Interviewer: The target is a nucleotidyltransferase from Pelistega ratti.

Target sequence: MRPSELLLQYKEDIKVIFVKYPHIKSPHIFGSVCDGSDEEGSDIDFLVYPDRGVTYFDIAELQSDLENLLQCRVDITTHRGLPNQWRDKIIHHAVLL

Starting minibinder sequence: MSALEILKEVIKKFKGFDLEEELEIGKEMAEIVKKNPRKKRILKDKAEYVMREIKNGNIEVDEENPDYIIDLLLMAHLLEEDEKKQ

Structure prediction before any mutation:
């Protein structure tokens, strides 16, 4: 099943997972899922805006929960973790969940 | 560049944190991730990403929230040291 289909099928379950992480805000998707170039086996790219004090340990726990649900590799990128040269472009095209 | 070398550079930029406290947090986190293979994979991959992008100048440490990176790099260093000393 393609990542774009998984996102549609599990949309409500994904939202339930994010409720567990109230300090990790504004989940967006970006990458191949957004332009329809996703293929079976592609990663699912999430962009999030964590509050101060959130660590990569918190991000890893969220990523693990999403991978468990979707049975697909997930990559969670933070706004601070976006490379400078691509930050504005990715944020502009990212789609809010 | 190793996790320790990058960590030394990050520490130079952020002088307001308690290094002893952060080291203890890093040790605790390293022990936790050793028991969870999925989280260990995820955190090692993120540490490798962060180290590469800092080395290449593509991301910078945010002085307003340096703990975001410091704990990750401390954990990675401690895991590498444990693996090498075996």
């Amino acid at each position: 099943m393609r990542p774009s289909e998984l996102l549609l099928q599990y949309k409500e379950d994904i939202k339930v997972i994010f409720v567990k992480y109230p300090h990790i805000k504004s989940p967006h998707i970006f990458g191949s899922v957004c332009d329809g170039s996703d293929e079976e086996g592609s990663d699912i790219d999430f962009l999030v805006y964590p509050d101060r004090g959130v660590t990569y340990f918190d991000i890893a726990e969220l990523q693990s929960d999403l991978e468990n649900l979707l049975q697909c590799r997930v990559d969670i990128t933070t706004h601070r973790g976006l490379p400078n040269q691509w930050r504005d472009k990715i944020i502009h095209h990212a789609v809010l969940l | 560049m190793s996790a320790l070398e990058i960590l030394k550079e990050v520490i130079k930029k952020f002088k307001g944190f308690d290094l002893e406290e952060e080291l203890e947090i890093g040790k605790e986190m390293a022990e936790i991730v050793k028991k969870n293979p999925r989280k260990k994979r995820i955190l090692k991959d993120k540490a490798e990403y962060v180290m590469r992008e800092i080395k290449n100048g593509n991301i910078e440490v945010d002085e307003e929230n340096p703990d975001y990176i410091i704990d990750l790099l401390l954990m990675a260093h401690l895991l590498e040291e444990d693996e090498k000393k075996q």

All structures and binding effects here come from computation, not measurement. What does isoleucine in place of the binder's Tyr68 do?

Designer: Tyr68, in helix 4, rests against the target's Val54, Thr55 and Tyr56. Predicted affinity increases, and this mutant becomes the best design so far. Isoleucine keeps the Thr55 and Tyr56 contacts but gives up Val54. A compact, branched hydrophobic side chain may fit here better than a ring.

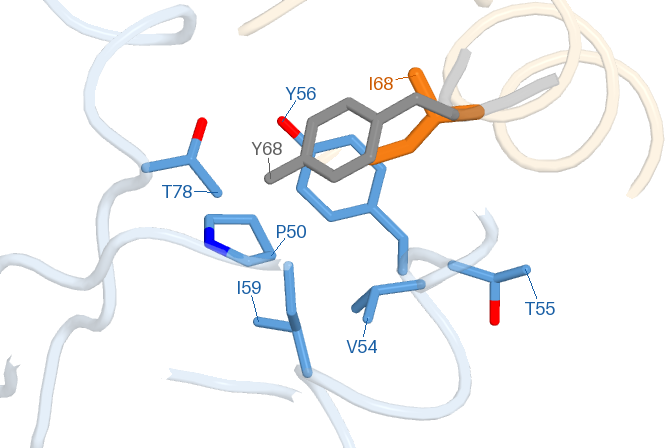
Isoleucine (orange) in place of binder Tyr68 (gray), with target residues in blue, including Val54, Thr55 and Tyr56. These views use one predicted model apiece and draw its polar contacts as dashes; the text counts only contacts that most of the models share.

Interviewer: Building on that, what about glutamate in place of Ile32 and alanine in place of Leu74?

Designer: Neither Ile32 in helix 2 nor Leu74 in helix 4 consistently touches the target. Predicted binding is essentially unchanged, and the pair is not kept. The replacements make no lasting contact either, which may be why, although binder Val50 now meets target Tyr56.

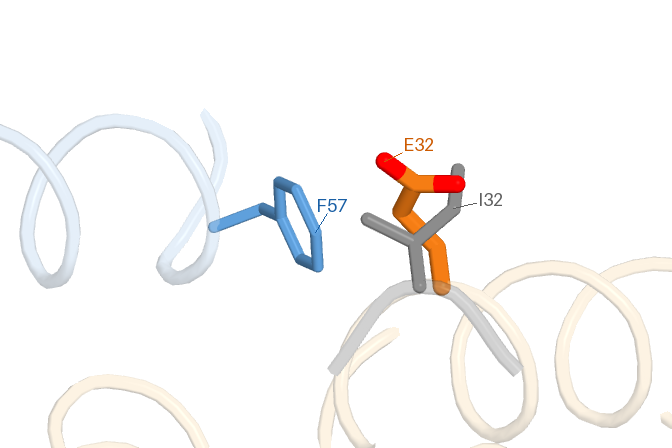
Glutamate in place of binder Ile32, with target Phe57.

Interviewer: And isoleucine in place of Val33?

Designer: Val33, in helix 2, lies against target Phe57. Predicted affinity is far lower, and no reliable bound arrangement emerges. Isoleucine adds only one carbon, so space here may be tight.

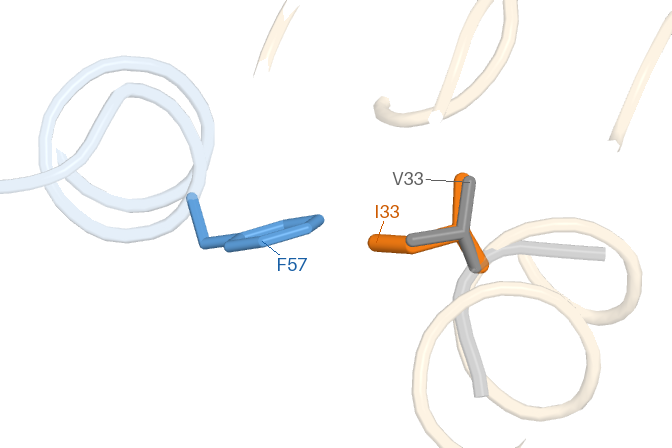
Isoleucine in place of binder Val33, with target Phe57.

Interviewer: What happens with glutamate in place of Leu72?

Designer: Leu72 reaches from helix 4 to target Tyr56. The modelled interface deteriorates severely, and the binder cannot be placed with confidence. Burying a charge against that aromatic ring probably costs too much.

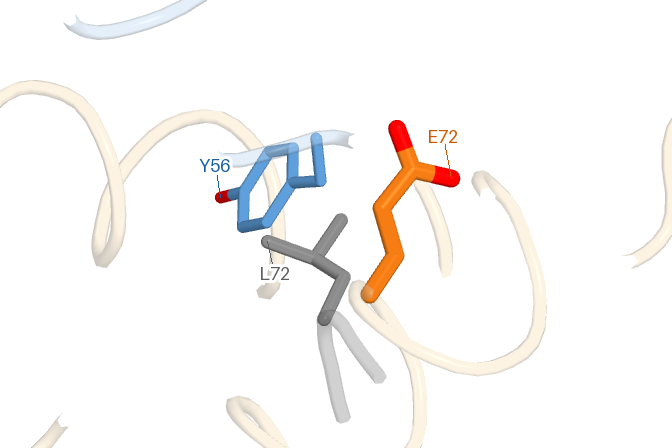
Glutamate in place of binder Leu72, with target Tyr56.

Interviewer: How about leucine in place of Lys39, with lysine in place of Asp67?

Designer: Lys39, in helix 3, leans on target Glu61, while Asp67, in helix 4, has no stable target partner. The mutant outperforms the best design so far in silico, so both mutations carry forward. Leu39 covers the target's Phe57, Ala60 and Glu61, Lys67 stays unengaged, and binder Met75 leaves Phe57. Leucine's hydrophobic packing is a plausible cause, but neither mutation is tested alone.

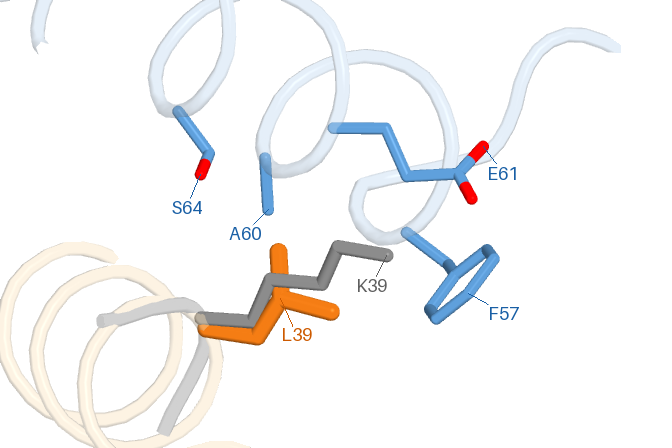
Leucine in place of binder Lys39, with target Phe57, Ala60, Glu61 and Ser64.

Interviewer: What does glutamate in place of the binder's Asn56 do?

Designer: This helix 3 residue has no regular contact with the target. Predicted affinity stays about level, and asparagine remains. Glutamate finds no partner either, so its charge probably matters little.

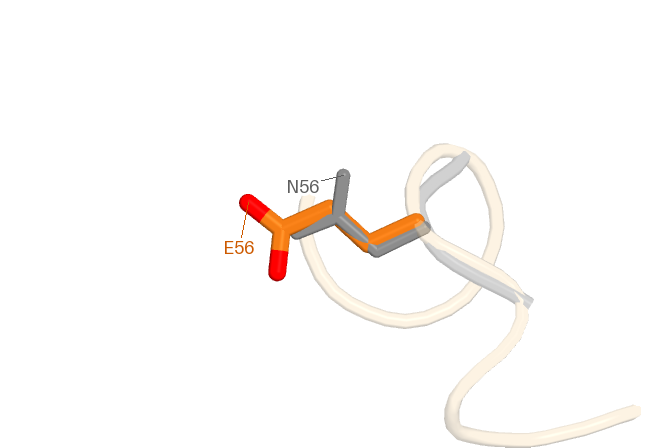
Glutamate in place of binder Asn56, with no target residue close enough to draw.

Interviewer: Suppose glutamate in place of Ile32 and alanine in place of Leu74 return on the current design?

Designer: Ile32 now touches target Phe57, while Leu74 still sits outside the interface. Predicted binding is again about the same, and neither is adopted. Glu32 also reaches Phe57, Ala74 makes no steady contact, and binder Val50 picks up target Tyr56. Position 32 may lie at the rim, where glutamate's carbons can pack while its charge stays in water.

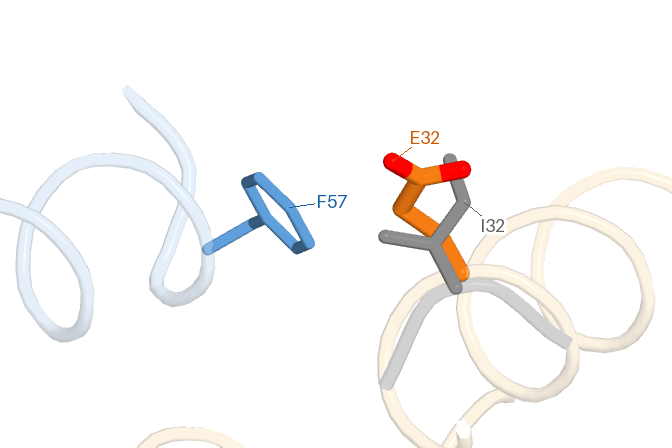
Glutamate in place of binder Ile32, shown with target Phe57.

Interviewer: And tyrosine in place of Leu78?

Designer: Leu78, in helix 4, makes no sustained target contact. Predicted affinity decreases sharply. Tyrosine makes none either, but the binder's Asp71 and Met75 now touch target Phe57, and binder Arg38 loses its hydrogen bond to the backbone of target Ser64. The larger ring may disturb how the binder's helices sit together.

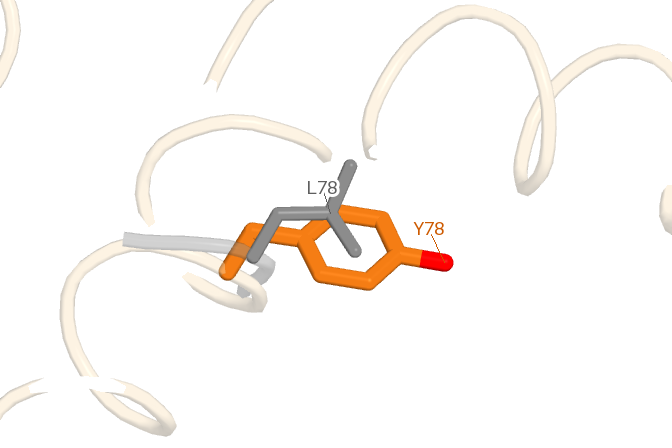
Tyrosine in place of binder Leu78, with no target residue in drawing range.

Interviewer: What about aspartate in place of Ser2?

Designer: Ser2 sits in a loop at the binder's beginning, off the interface. Predicted binding is reduced. Aspartate has no steady target partner either, so the contacts do not explain this.

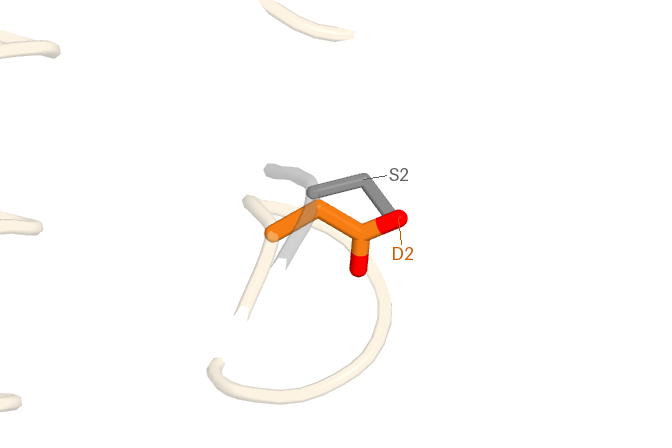
Aspartate in place of binder Ser2, with no target residue near enough to show.

Interviewer: How does isoleucine in place of Met29 fare?

Designer: Met29, in helix 2, presses against target Phe57. Predicted affinity hardly moves, so methionine stays. Isoleucine keeps that contact, suggesting that another aliphatic side chain can do the same job.

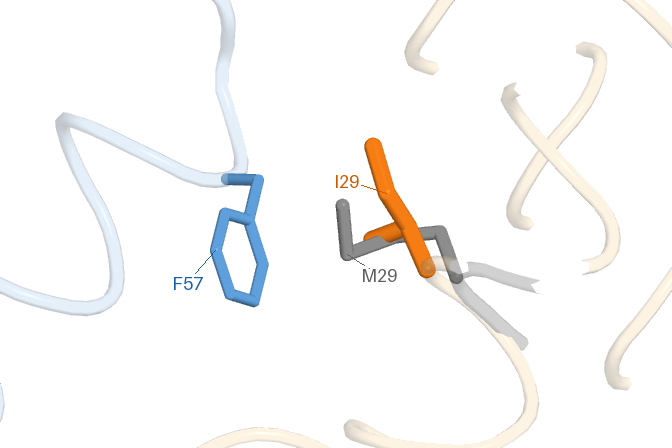
Isoleucine in place of binder Met29, with target Phe57.

Interviewer: And lysine in place of the binder's Arg52, together with tyrosine in place of Leu78?

Designer: These residues, in helices 3 and 4, have no lasting target contacts. The mutant underperforms badly in silico. Neither replacement engages the target, but the binder's Asp71 and Met75 meet target Phe57 as Val33 leaves it, and binder Lys46 loses its hydrogen bond to target Gln63. Tyr78 is the likelier cause, given its effect alone.

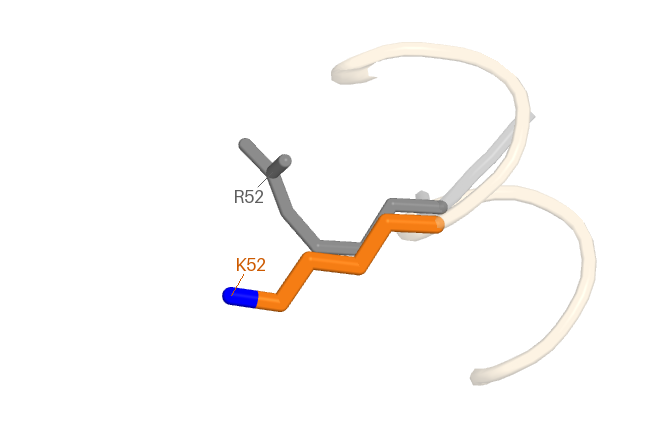
Lysine in place of binder Arg52, with no target residue close enough to appear.

Interviewer: What does glutamine in place of Asp62 do?

Designer: Asp62, in a binder loop, lies against target Arg80 and forms a salt bridge with it. Predicted affinity is much lower. Glutamine holds no steady contact, and the binder's Arg38 and Lys46 lose hydrogen bonds to the target's Ser64 and Gln63. The negative charge probably anchors this loop in a way a neutral amide cannot.

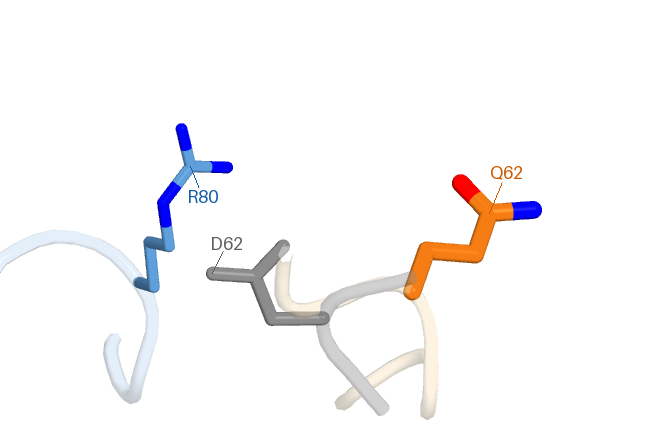
Glutamine in place of binder Asp62, with target Arg80.

Interviewer: How about histidine in place of Met29 and valine in place of Ile54?

Designer: Met29 touches target Phe57, whereas Ile54, in helix 3, has no consistent target partner. Predicted binding is greatly reduced. His29 still meets Phe57 and Val54 stays unengaged, but binder Leu43 loses Phe57 and the bond from Lys46 to target Gln63 disappears. Histidine may be too polar, or valine may loosen the binder's core; the effects cannot be separated.

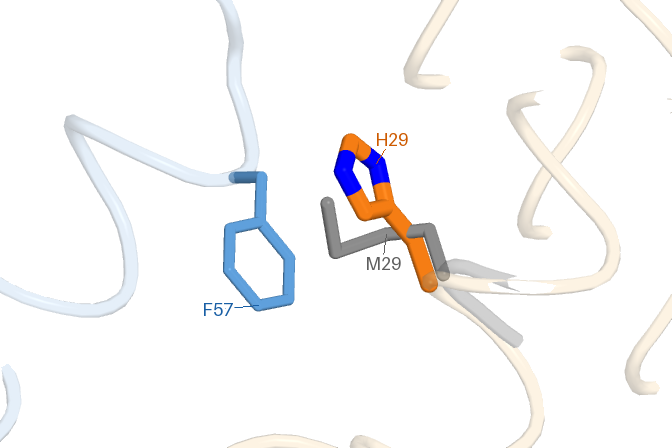
Histidine in place of binder Met29, with target Phe57.

Interviewer: And lysine in place of Asn65?

Designer: This loop residue only grazes the target's Arg52 and Gly53. The modelled interface deteriorates markedly. Lysine settles against Arg52 and brings its positive charge near target Arg80, while binder Glu64 loses its backbone hydrogen bond to Arg52. Repulsion from this basic patch is the likely reason.

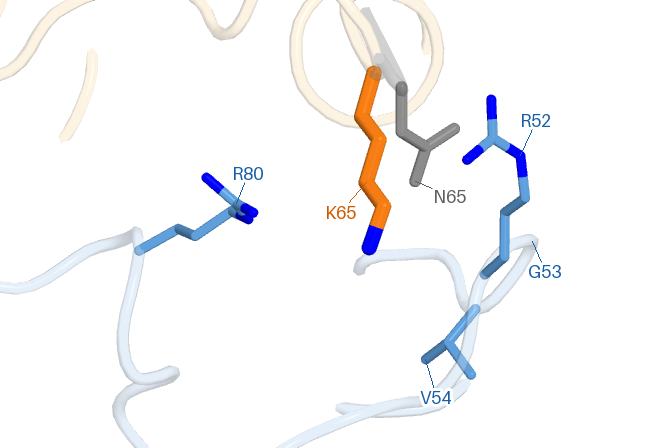
Lysine in place of binder Asn65, with target Arg52, Gly53, Val54 and Arg80.

Interviewer: What about tyrosine in place of Val33, with tryptophan in place of Glu64?

Designer: Val33 contacts target Phe57, and Glu64 makes that backbone bond from the loop to target Arg52. Predicted affinity decreases steeply. Tyr33 keeps Phe57 and hydrogen-bonds to target Glu61, while Trp64 lies against target Gly81. Binder Glu63 gains a salt bridge with target Arg87, but hydrogen bonds to the target's Gln63 and Asn84 are lost. The bulky rings may shift the binder at a cost the new contacts cannot repay.

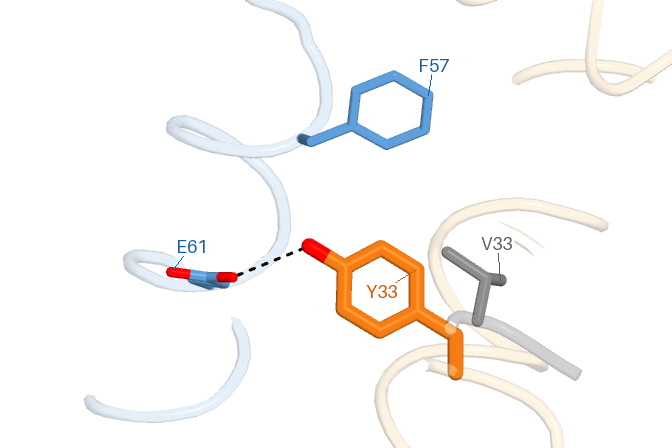
Tyrosine in place of binder Val33, with target Phe57 and Glu61.

Interviewer: What follows from asparagine in place of Arg38 and alanine in place of Leu72?

Designer: Arg38, in helix 3, forms a salt bridge with target Glu67 and hydrogen bonds with the target's Ser64 and Asn68. Leu72 rests on target Tyr56. This mutant underperforms in silico. Asn38 bonds only to Ser64, and although Ala72 still touches Tyr56, binder Ile68 no longer does. The lost salt bridge and thinner packing could each contribute.

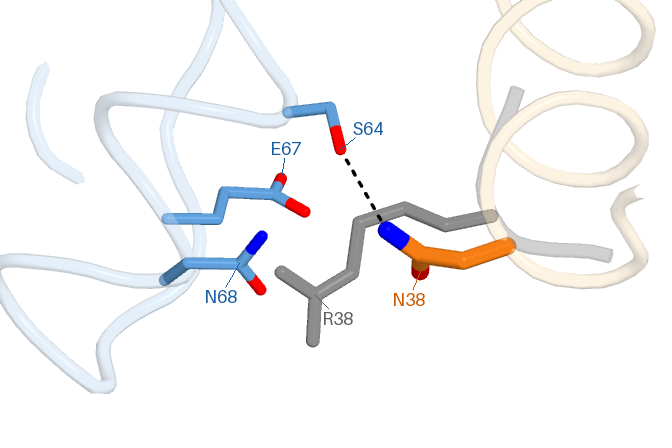
Asparagine in place of binder Arg38, with target Ser64, Glu67 and Asn68.

Interviewer: And proline in place of Glu64, with glycine in place of Ile68?

Designer: Glu64 bonds through its backbone to target Arg52, and Ile68 sits against the target's Thr55 and Tyr56. Predicted binding is strongly reduced. Both replacements merely brush Tyr56, and binder Asp62 loses its salt bridge to target Arg80. Proline restricts the backbone and glycine removes a packing side chain, so either could unseat this region.

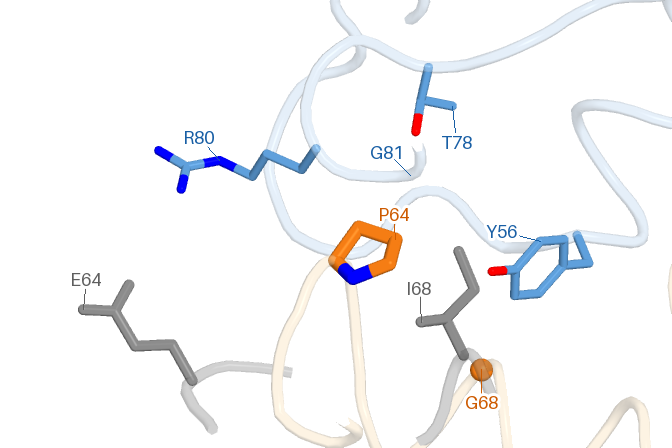
Proline in place of binder Glu64 and glycine in place of Ile68, with the old binder laid onto the new pose beside target Tyr56, Thr78, Arg80 and Gly81.

Interviewer: How about leucine in place of Ile32 and tyrosine in place of Asp62?

Designer: Ile32 touches target Phe57, and Asp62 pairs with target Arg80. Predicted affinity is far lower, with no dependable complex to inspect. Losing the acid is the likelier cause, since glutamine at 62 is also costly and position 32 tolerates glutamate.

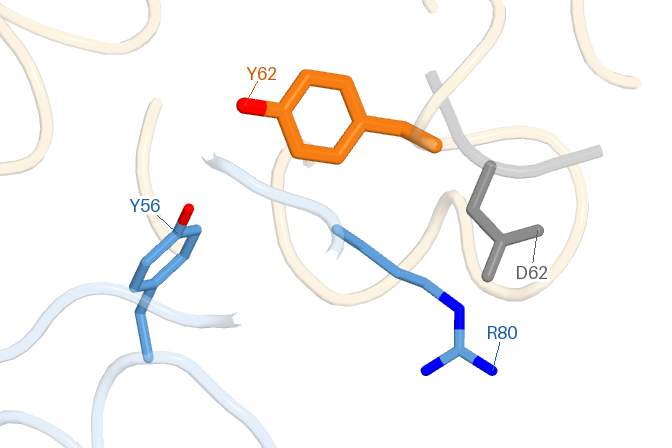
Tyrosine in place of binder Asp62, with target Tyr56 and Arg80.

Interviewer: What does phenylalanine in place of Ile68 do?

Designer: Ile68 contacts the target's Thr55 and Tyr56. Predicted affinity decreases. Phenylalanine keeps both and also reaches the target's Val54, Ile59 and Thr78, so touching more does not guarantee a better fit. As with the original tyrosine, a ring may be too bulky here.

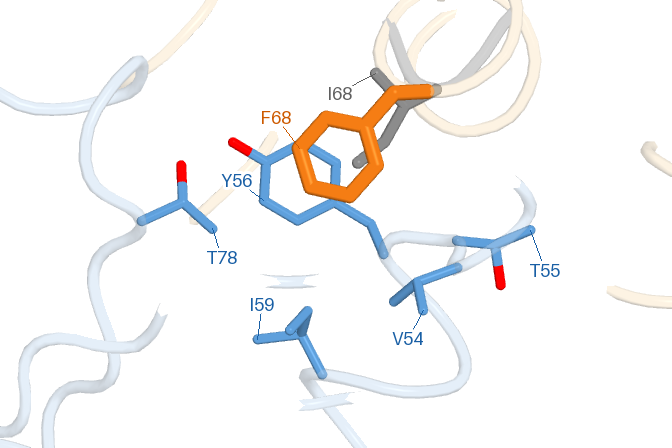
Phenylalanine in place of binder Ile68, with target Val54, Thr55, Tyr56, Ile59 and Thr78.

Interviewer: Which design is best overall?

Designer: The one with isoleucine in place of Tyr68, leucine in place of Lys39 and lysine in place of Asp67. Its predicted affinity is much higher than the starting design's, and its interface is modelled with confidence.

Final sequence: MSALEILKEVIKKFKGFDLEEELEIGKEMAEIVKKNPRLKRILKDKAEYVMREIKNGNIEVDEENPKIIIDLLLMAHLLEEDEKKQ

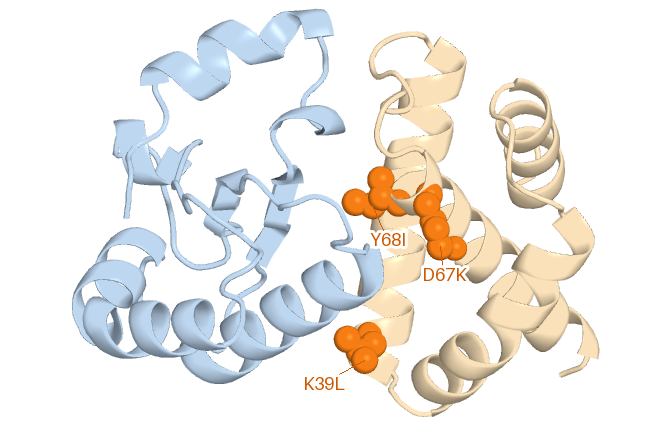
The whole final complex, with the target pale blue, the binder pale orange and the side chains that differ from the start as orange spheres.

Interviewer: So what does this target want from a binder?

Designer: The predictions favor aliphatic side chains around the target's Tyr56, Phe57 and Ala60, supplied by binder positions 29, 33, 39, 42, 43, 68 and 72. Size matters: valine suits 33, isoleucine suits 68, and either methionine or isoleucine serves at 29. Position 32 is more forgiving.

Around that patch, they favor complementary charges, most clearly an acid at binder position 62 facing target Arg80. The binder's Arg38 and Arg41 pair with target Glu67, and its Lys46 with target Asp75 and Gln63, though none is tested alone. Backbone hydrogen bonds tie the binder's loop to the target's Asn84 and Arg52.

They disfavor an acid at binder position 72, a positive charge at 65, extra bulk at 33, and aromatic rings at 68 or 78, even though 78 has no steady contact with the target.